# Side-chain swaps in a nanobody against L-rhamnose mutarotase

An aspartate on a helix, right beside a patch of hydrophobic side chains, marked the site on this L-rhamnose mutarotase from the Terrabacteria group. The starting nanobody (VHH) met the aspartate with CDR2, while CDR1 and CDR3 reached the hydrophobic surface and a nearby loop.

Target sequence: MERACFTFEIYPDKADEYKQRHDEIWPELVEAIEDAGLKNYSLFRRENQVTAYVECHPDIATAFDKIGATEVNERWSKWFEDVILSLVDDNGDLYWADEVWHLD

Starting binder: EVQLVESGGGLVQPGGSLRLSCAASGFNFKFAMMSWVRQAPGKGLEWVATIGRSGSLKYYVDSVKGRFTISRDNAKKSLYLQMNSLRAEDTAVYYCARNKFAFFGGFPIGDFAHRGQGTLVTVSS

Computed backbone of the complex, before any changes:
């Protein structure tokens, strides 16, 4: 298991829309997330910055490959194009956060 | 800065083989899905193959299935394309490409964040 943490920005006036769309998450996407080995998935928002935390089984690369290959994830990603301001840095990387400490 | 540098192109006869390499730097290679795309003279870009982050998920355009093999070495930050049974229609500039991230790094085929300068493959008698 590996813990993934990254941040991104949404449009400043889209915070309520961001929450509402997740409250109405598609059941097919929930199934794809579970099948990919993603557990304890949380989204935290401060102003227009969102921090994602998720636990990946068996690891980040495998779990992200699995969910990323699904048609439902593609539809979900396109659905959010009008809400997400900046997902990746100038190099096309997610804004990964390093795990610097952990307590069970 | 992102750099993708292709090599291994050349002139080859029909039925021949080539191995393309791509050296990557300036991004977190092991968390990026990677692709090969090509552009035949006077044509648009055509997606050829995509490989997942772990190297176990591989996808190919129908015209190259069974002939081309995509692979990666995350420790060396390198992407490869083994091309066997080459045909004249495989003649193109081949580009190493990094797929765009969507939610959880989803990949629309044909949507790339970066690509290299290319390496020319010519299949001719």
């Amino acid at each position: 298991m590996e813990r993934a943490c990254f941040t991104f920005e949404i449009y400043p006036d889209k915070a309520d829309e961001y929450k509402q769309r997740h409250d109405e998450i598609w059941p097919e996407l929930v199934e794809a997330i579970e099948d990919a080995g993603l557990k304890n998935y949380s989204l935290f928002r401060r102003e227009n910055q969102v921090t994602a935390y998720v636990e990946c089984h068996p690891d980040i690369a495998t779990a992200f490959d699995k969910i990323g290959a699904t048609e439902v994830n593609e539809r979900w990603s396109k659905w959010f194009e009008d809400v997400i301001l900046s997902l990746v840095d100038d190099n096309g990387d997610l804004y990964w956060a390093d795990e610097v400490w952990h307590l069970d | 800065e992102v750099q993708l540098v292709e090599s291994g192109g050349g002139l080859v006869q029909p039925g021949g083989s080539l191995r393309l390499s791509c050296a990557a730097s300036g991004f977190n290679f092991k968390f990026a899905m990677m692709s090969w795309v090509r552009q035949a003279p006077g044509k648009g870009l055509e997606w050829v193959a995509t490989i997942g982050r772990s190297g176990s998920l591989k996808y190919y355009v129908d015209s190259v299935k069974g002939r081309f093999t995509i692979s990666r070495d995350n420790a060396k930050k390198s992407l490869y394309l083994q091309m066997n049974s080459l045909r004249a229609e495989d003649t193109a500039v081949y580009y190493c490409a990094r797929n765009k991230f969507a939610f959880f790094g989803g990949f629309p085929i044909g949507d790339f964040a970066h690509r290299g300068q290319g390496t020319l493959v010519t299949v001719s008698s």

All structures and outcomes here were predicted by computation, and none was checked by experiment. Residues are numbered sequentially along each chain, not by an antibody scheme. Every swap was in the binder, and each mutant was built on the best design so far.

## F101S+F104K

The takeaway for F101S+F104K was that predicted binding deteriorated sharply against the starting design. In CDR3, Phe101 had rested on target Val88 and Leu94, and Phe104 had nestled among target Leu38, Tyr41, Phe64 and Ile67. The mutant could not be placed reliably. A small polar serine and a charged lysine probably made poor substitutes on such oily surfaces.

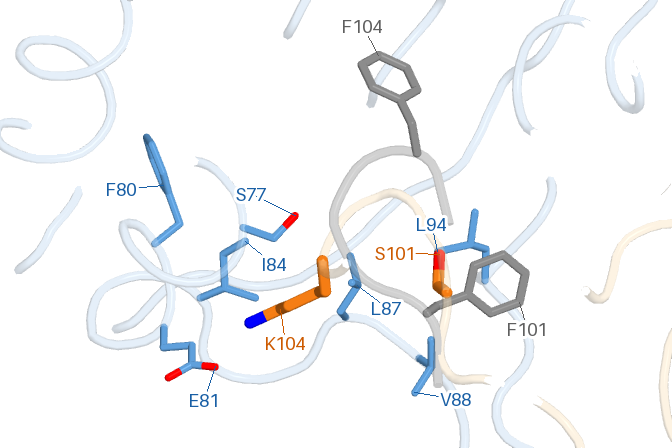
F101S+F104K laid onto the earlier pose near target Phe80, Ile84, Val88 and Leu94, with old side chains gray, new ones orange and target residues blue. Each close-up shows one of several predicted models, with close polar atoms joined by dashes; some don't hold up in repeat predictions, and the text doesn't count them.

## R53H+R98N

The R53H+R98N mutant was dropped, as it was predicted to bind far worse. Arg53 in CDR2 had formed a salt bridge with target Asp65, the helix aspartate. Arg98 in CDR3 had formed one with target Asp93 and hydrogen-bonded to the backbone of target Asn91 and Gly92. No dependable pose emerged, and the cost could not be divided between the swaps.

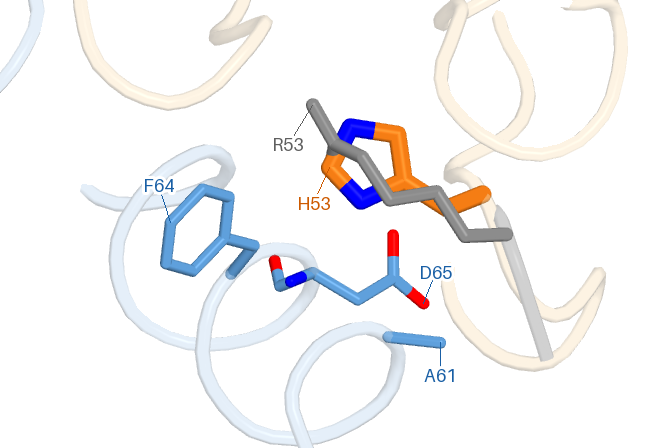
R53H beside target Ala61, Phe64 and Asp65.

## F31A+Y59N

F31A+Y59N left the binder's modelled hold looser than that of the best design so far. Phe31 in CDR1 had covered target Ile60 and Trp96, whereas Tyr59 in CDR2 had only grazed target Ala69. Neither replacement kept a steady contact. Binder Ser54 also lost a hydrogen bond to target Asp65, and binder Phe107 left target Ala69. Alanine was plausibly too short to stand in for the Phe31 ring.

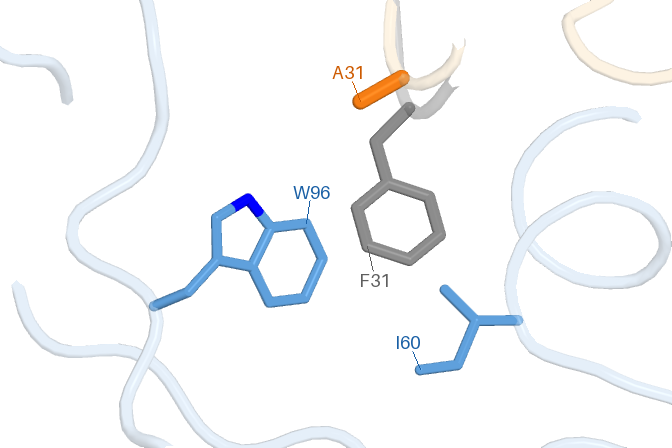
F31A beside target Ile60 and Trp96.

## F31M+R98Y

With F31M+R98Y installed, the nanobody was predicted to be a roughly equivalent binder, and the swaps were not kept. Binder Met31 only brushed target Ile60 and Trp96, while binder Tyr98 skimmed target Asn91 without the arginine's polar bonds. The pose shifted, costing binder Ser54 its hydrogen bonds to target Asp65 and binder Phe101 its contact with target Leu94. Binder Met33 settled onto target Asp65, Gly68 and Ala69, which may have compensated.

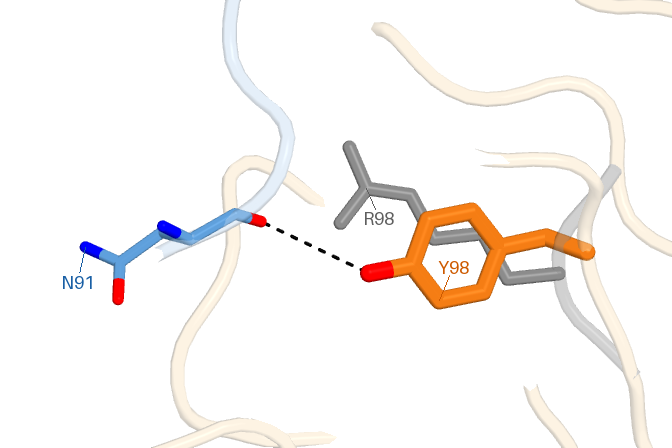
R98Y near target Asn91, with the old binder laid onto the new pose.

## G52H+R98L

With G52H+R98L in place, the binder was predicted to fall far short of the best design so far. Gly52 in CDR2 had sat just within reach of target Asp65, and leucine could not reproduce the bonds of binder Arg98 to the target loop. The mutant had no trustworthy pose. Since the previous mutant had tolerated losing Arg98, crowding by His52 was a reasonable but unproven suspect.

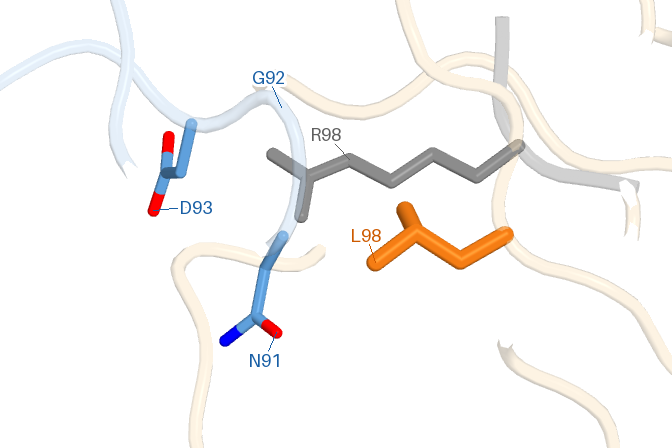
R98L beside target Asn91, Gly92 and Asp93.

## G52K+F103S

For G52K+F103S, the upshot was a steep fall in computed binding. Phe103 in CDR3 had leaned on target Phe8, with backbone hydrogen bonds to target Asn73 and Ser77. The mutant's placement was uncertain. Serine offered little hydrophobic surface and lysine added bulk to CDR2, so either could have hurt.

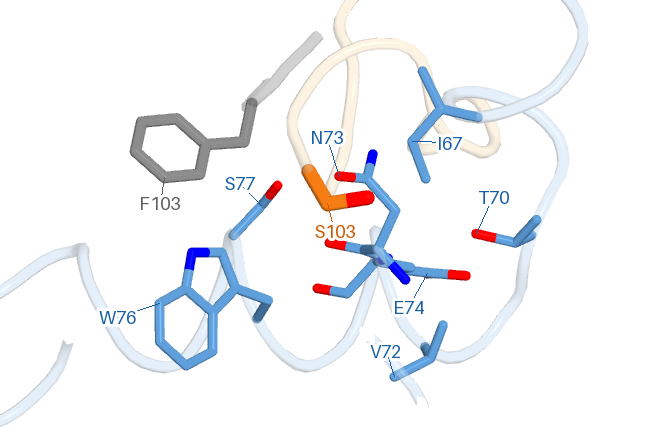
F103S laid onto the earlier pose near target Asn73, Glu74, Trp76 and Ser77.

## Y59V+F103I

The Y59V+F103I mutant brought no clear gain or loss in predicted binding and was set aside. Binder Val59 made no lasting contact. Binder Ile103 gave up target Phe8 and Asn73, but kept the backbone hydrogen bond to target Ser77 and lay against that serine and Ile84. Neither aromatic ring seemed essential in this setting.

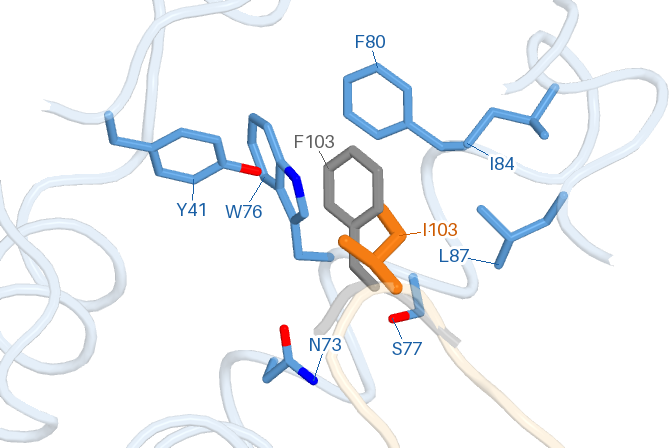
F103I among target Asn73, Trp76, Ser77, Phe80 and Ile84.

## F31N+R53P

F31N+R53P left the predicted grip on the target much looser. The swaps removed the ring that had covered target Ile60 and Trp96 and the arginine that had lain along target Ala61, Phe64 and Asp65. No reliable pose was found. Asparagine probably suited the hydrophobic patch poorly, and proline, which is rigid and lacks a backbone NH, may have distorted CDR2.

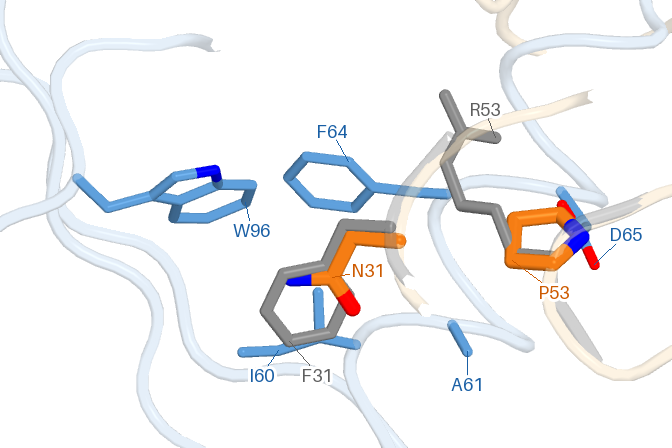
F31N+R53P laid onto the earlier pose near target Ile60, Ala61, Phe64, Asp65 and Trp96.

## F31H+F103Y

Carrying F31H+F103Y, the nanobody was expected to be an inferior binder. Both swaps kept an aromatic ring but added polarity, where binder Phe31 had met target Ile60 and Trp96 and binder Phe103 had met target Phe8. Burying polar groups without partners may have been costly, though the pose was too uncertain to show this.

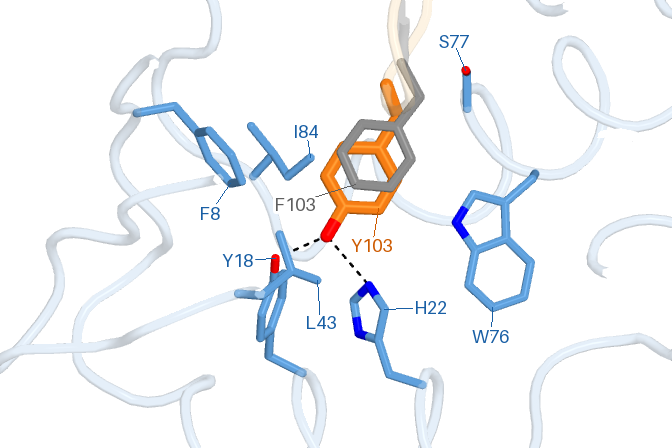
F103Y among target Phe8, Tyr18, His22 and Trp76.

## R53K+L57R

With R53K+L57R in place, the binder appeared in the modelling to underperform the best design so far by a wide margin. Binder Arg53 and Leu57 had both lain against target Asp65. Although both replacements were positively charged, no convincing pose formed, suggesting that charge near this aspartate was not enough.

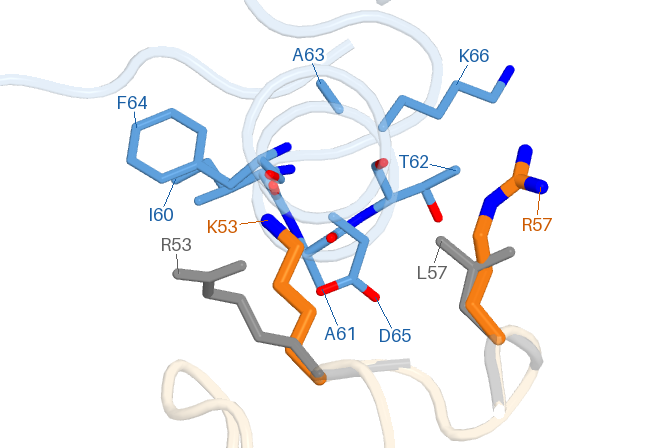
R53K+L57R laid onto the earlier pose along target Ala61, Phe64, Asp65 and Lys66.

## R53M+P108R

The takeaway for R53M+P108R was that predicted binding improved greatly, making this the best design so far. Binder Met53 lost the salt bridge to target Asp65 but kept the backbone hydrogen bond, along with the packing against target Ala61 and Phe64. In CDR3, where Pro108 had made no steady contact, Arg108 formed a salt bridge with target Glu81.

Binder Phe103 gained packing against target Tyr18, His22 and Ser77, while binder Phe104 withdrew from target Leu38, Phe64 and Ile67. Methionine apparently filled the role of arginine's hydrocarbon stem, but neither swap was tried alone, so the credit went to the pair.

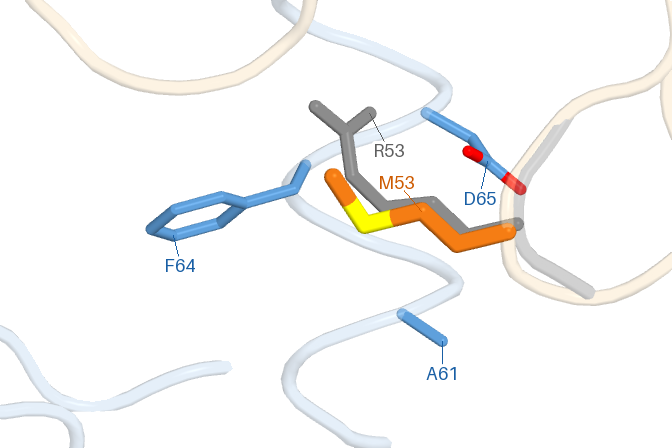
R53M beside target Ala61, Phe64 and Asp65.

## M53D+G106K

The M53D+G106K mutant was discarded, with computed binding far below that of the new best design. Binder Asp53 would have put a negative charge next to target Asp65 and hydrophobic Phe64. Gly106 in CDR3 had lightly touched target Phe64, Ile67 and Gly68, where lysine may have fitted poorly. Without a reliable pose, both explanations remained inferences.

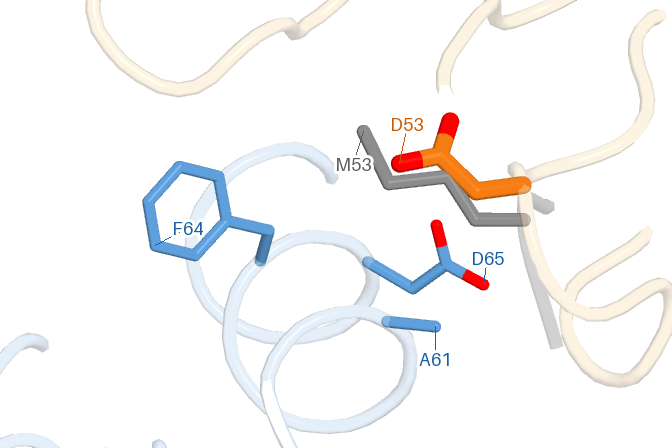
M53D beside target Ala61, Phe64 and Asp65.

## F27K+F103L

F27K+F103L loosened the modelled hold relative to the best design so far. Binder Leu103 still met target Trp76, Ser77, Phe80 and Ile84, and added Leu87 and a backbone hydrogen bond to Asn73, but no longer reached target Phe8, Tyr18 or His22. Lys27 in CDR1, like the phenylalanine before it, hardly touched the target.

Binder Asn28 and Arg98 lost hydrogen bonds to target Asp93 and Gly92 respectively, although binder His114 gained one to target Asp90. The decline could have arisen in either region.

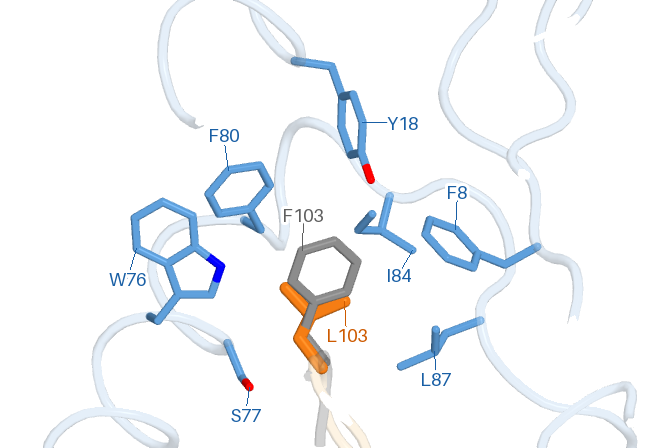
F103L among target Phe8, Tyr18, Trp76, Phe80, Ile84 and Leu87.

## G52A+G106H

With G52A+G106H installed, the nanobody was predicted to be a poorer binder. Binder Ala52 pressed on target Asp65, and binder His106 hydrogen-bonded to target Glu74 and the Gly68 backbone. Binder Phe104 regained target Phe64 and Ile67, but binder Phe103 lost target Tyr18, His22 and Phe80. The new contacts may not have repaid that loss, or the glycines may have helped shape their loops.

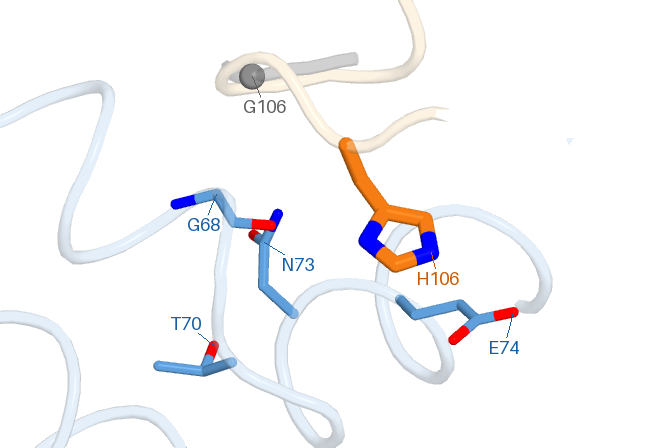
G106H near target Gly68, Thr70, Asn73 and Glu74, with the old binder laid onto the new pose.

## F101P+G105F

With F101P+G105F in place, the binder was predicted to trail the best design so far. In CDR3, Phe105 kept the glycine's backbone hydrogen bond to target Asn73 and added packing against target Tyr41, Val54, Phe64 and Ile67. However, binder Pro101 retained only target Val88, losing Asp93 and Leu94, and binder Phe107 left target Gly68. Proline's smaller surface and constrained backbone may have outweighed the new packing.

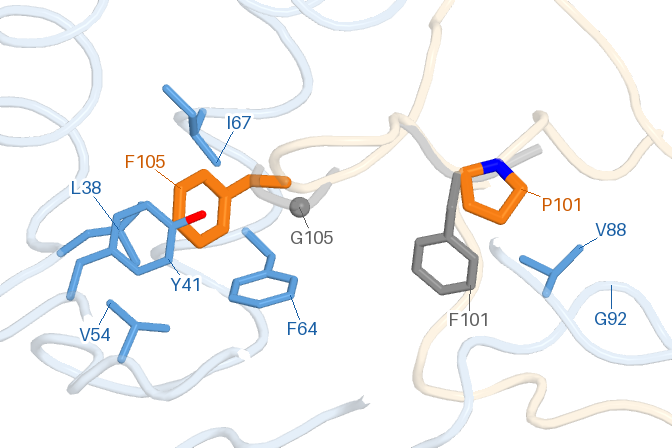
F101P+G105F near target Tyr41, Val54, Phe64, Ile67 and Val88.

## F27P+G105F

For F27P+G105F, the upshot was that predicted binding improved, and both swaps were kept. Binder Phe105 traded the hydrogen bond to target Asn73 for a seat among target Phe6, Leu38, Tyr41, Phe64 and Ile67, largely the patch that binder Phe104 had once occupied. Binder Pro27 only grazed target Asp93.

The pose shifted, and binder Arg98 lost its hydrogen bonds to the target loop's backbone. Instead, binder Lys100 rested on target Gly92, and binder Phe101 bonded to that glycine backbone to backbone. The contrast with the previous mutant suggested that the value of Phe105 depended on keeping Phe101, adding Pro27, or both.

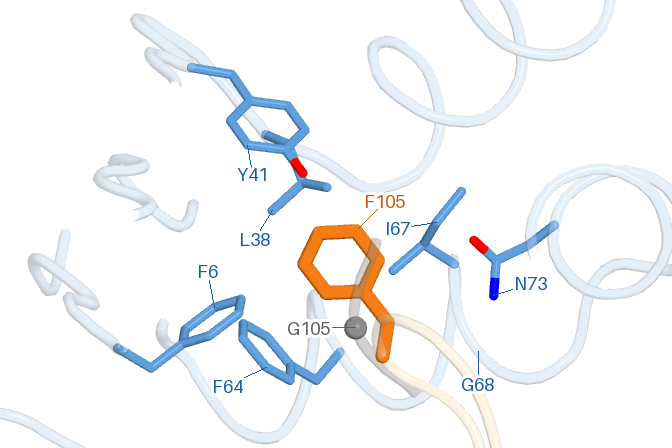
G105F among target Phe6, Leu38, Tyr41, Phe64 and Ile67.

## F27P+R53M+G105F+P108R

The best design overall carried F27P+R53M+G105F+P108R. It had a confidently modelled interface and was predicted to bind far better than the starting nanobody.

Final binder: EVQLVESGGGLVQPGGSLRLSCAASGPNFKFAMMSWVRQAPGKGLEWVATIGMSGSLKYYVDSVKGRFTISRDNAKKSLYLQMNSLRAEDTAVYYCARNKFAFFFGFRIGDFAHRGQGTLVTVSS

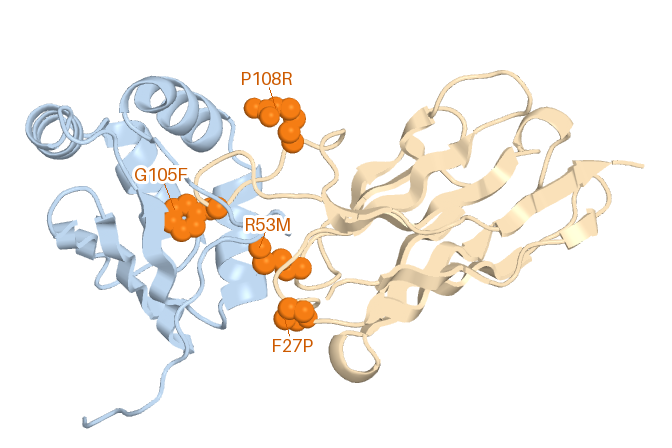
The whole final complex, with the target pale blue, the binder pale orange and the side chains of F27P+R53M+G105F+P108R as orange spheres.

## What the target wanted from a binder

The predictions favored large hydrophobic side chains in CDR3. In the final pose, binder Phe105 filled the patch around target Tyr41 and Phe64, binder Phe104 lay against target Phe8, Phe80, Ile84 and Leu87, and binder Phe101 covered target Phe64, Leu94 and Trp96. Binder Phe103 ended beside target Glu74 and Ser77, and Phe31 in CDR1 covered target Ile60 and Trp96. Earlier mutants with Ile103 or Met31 had held level.

At the target's Asp65 helix, the favored CDR2 had a small Gly52, a long nonpolar Met53, a hydrogen-bonding Ser54 and Leu57 for packing. The target loop took polar partners, with binder Asn28 and Arg98 at target Asp93 and binder His114 at target Asn91. Binder Pro27 and Arg108 arrived with gains, but their own roles stayed unclear, and the Arg108 salt bridge was not among the final contacts.

Because swaps came in pairs, warnings about single positions remained tentative. The predictions disfavored binders with polar side chains in place of the interface phenylalanines, alanine at 31, proline at 101, larger residues at glycines 52 and 106, or histidine, lysine, proline or aspartate at 53.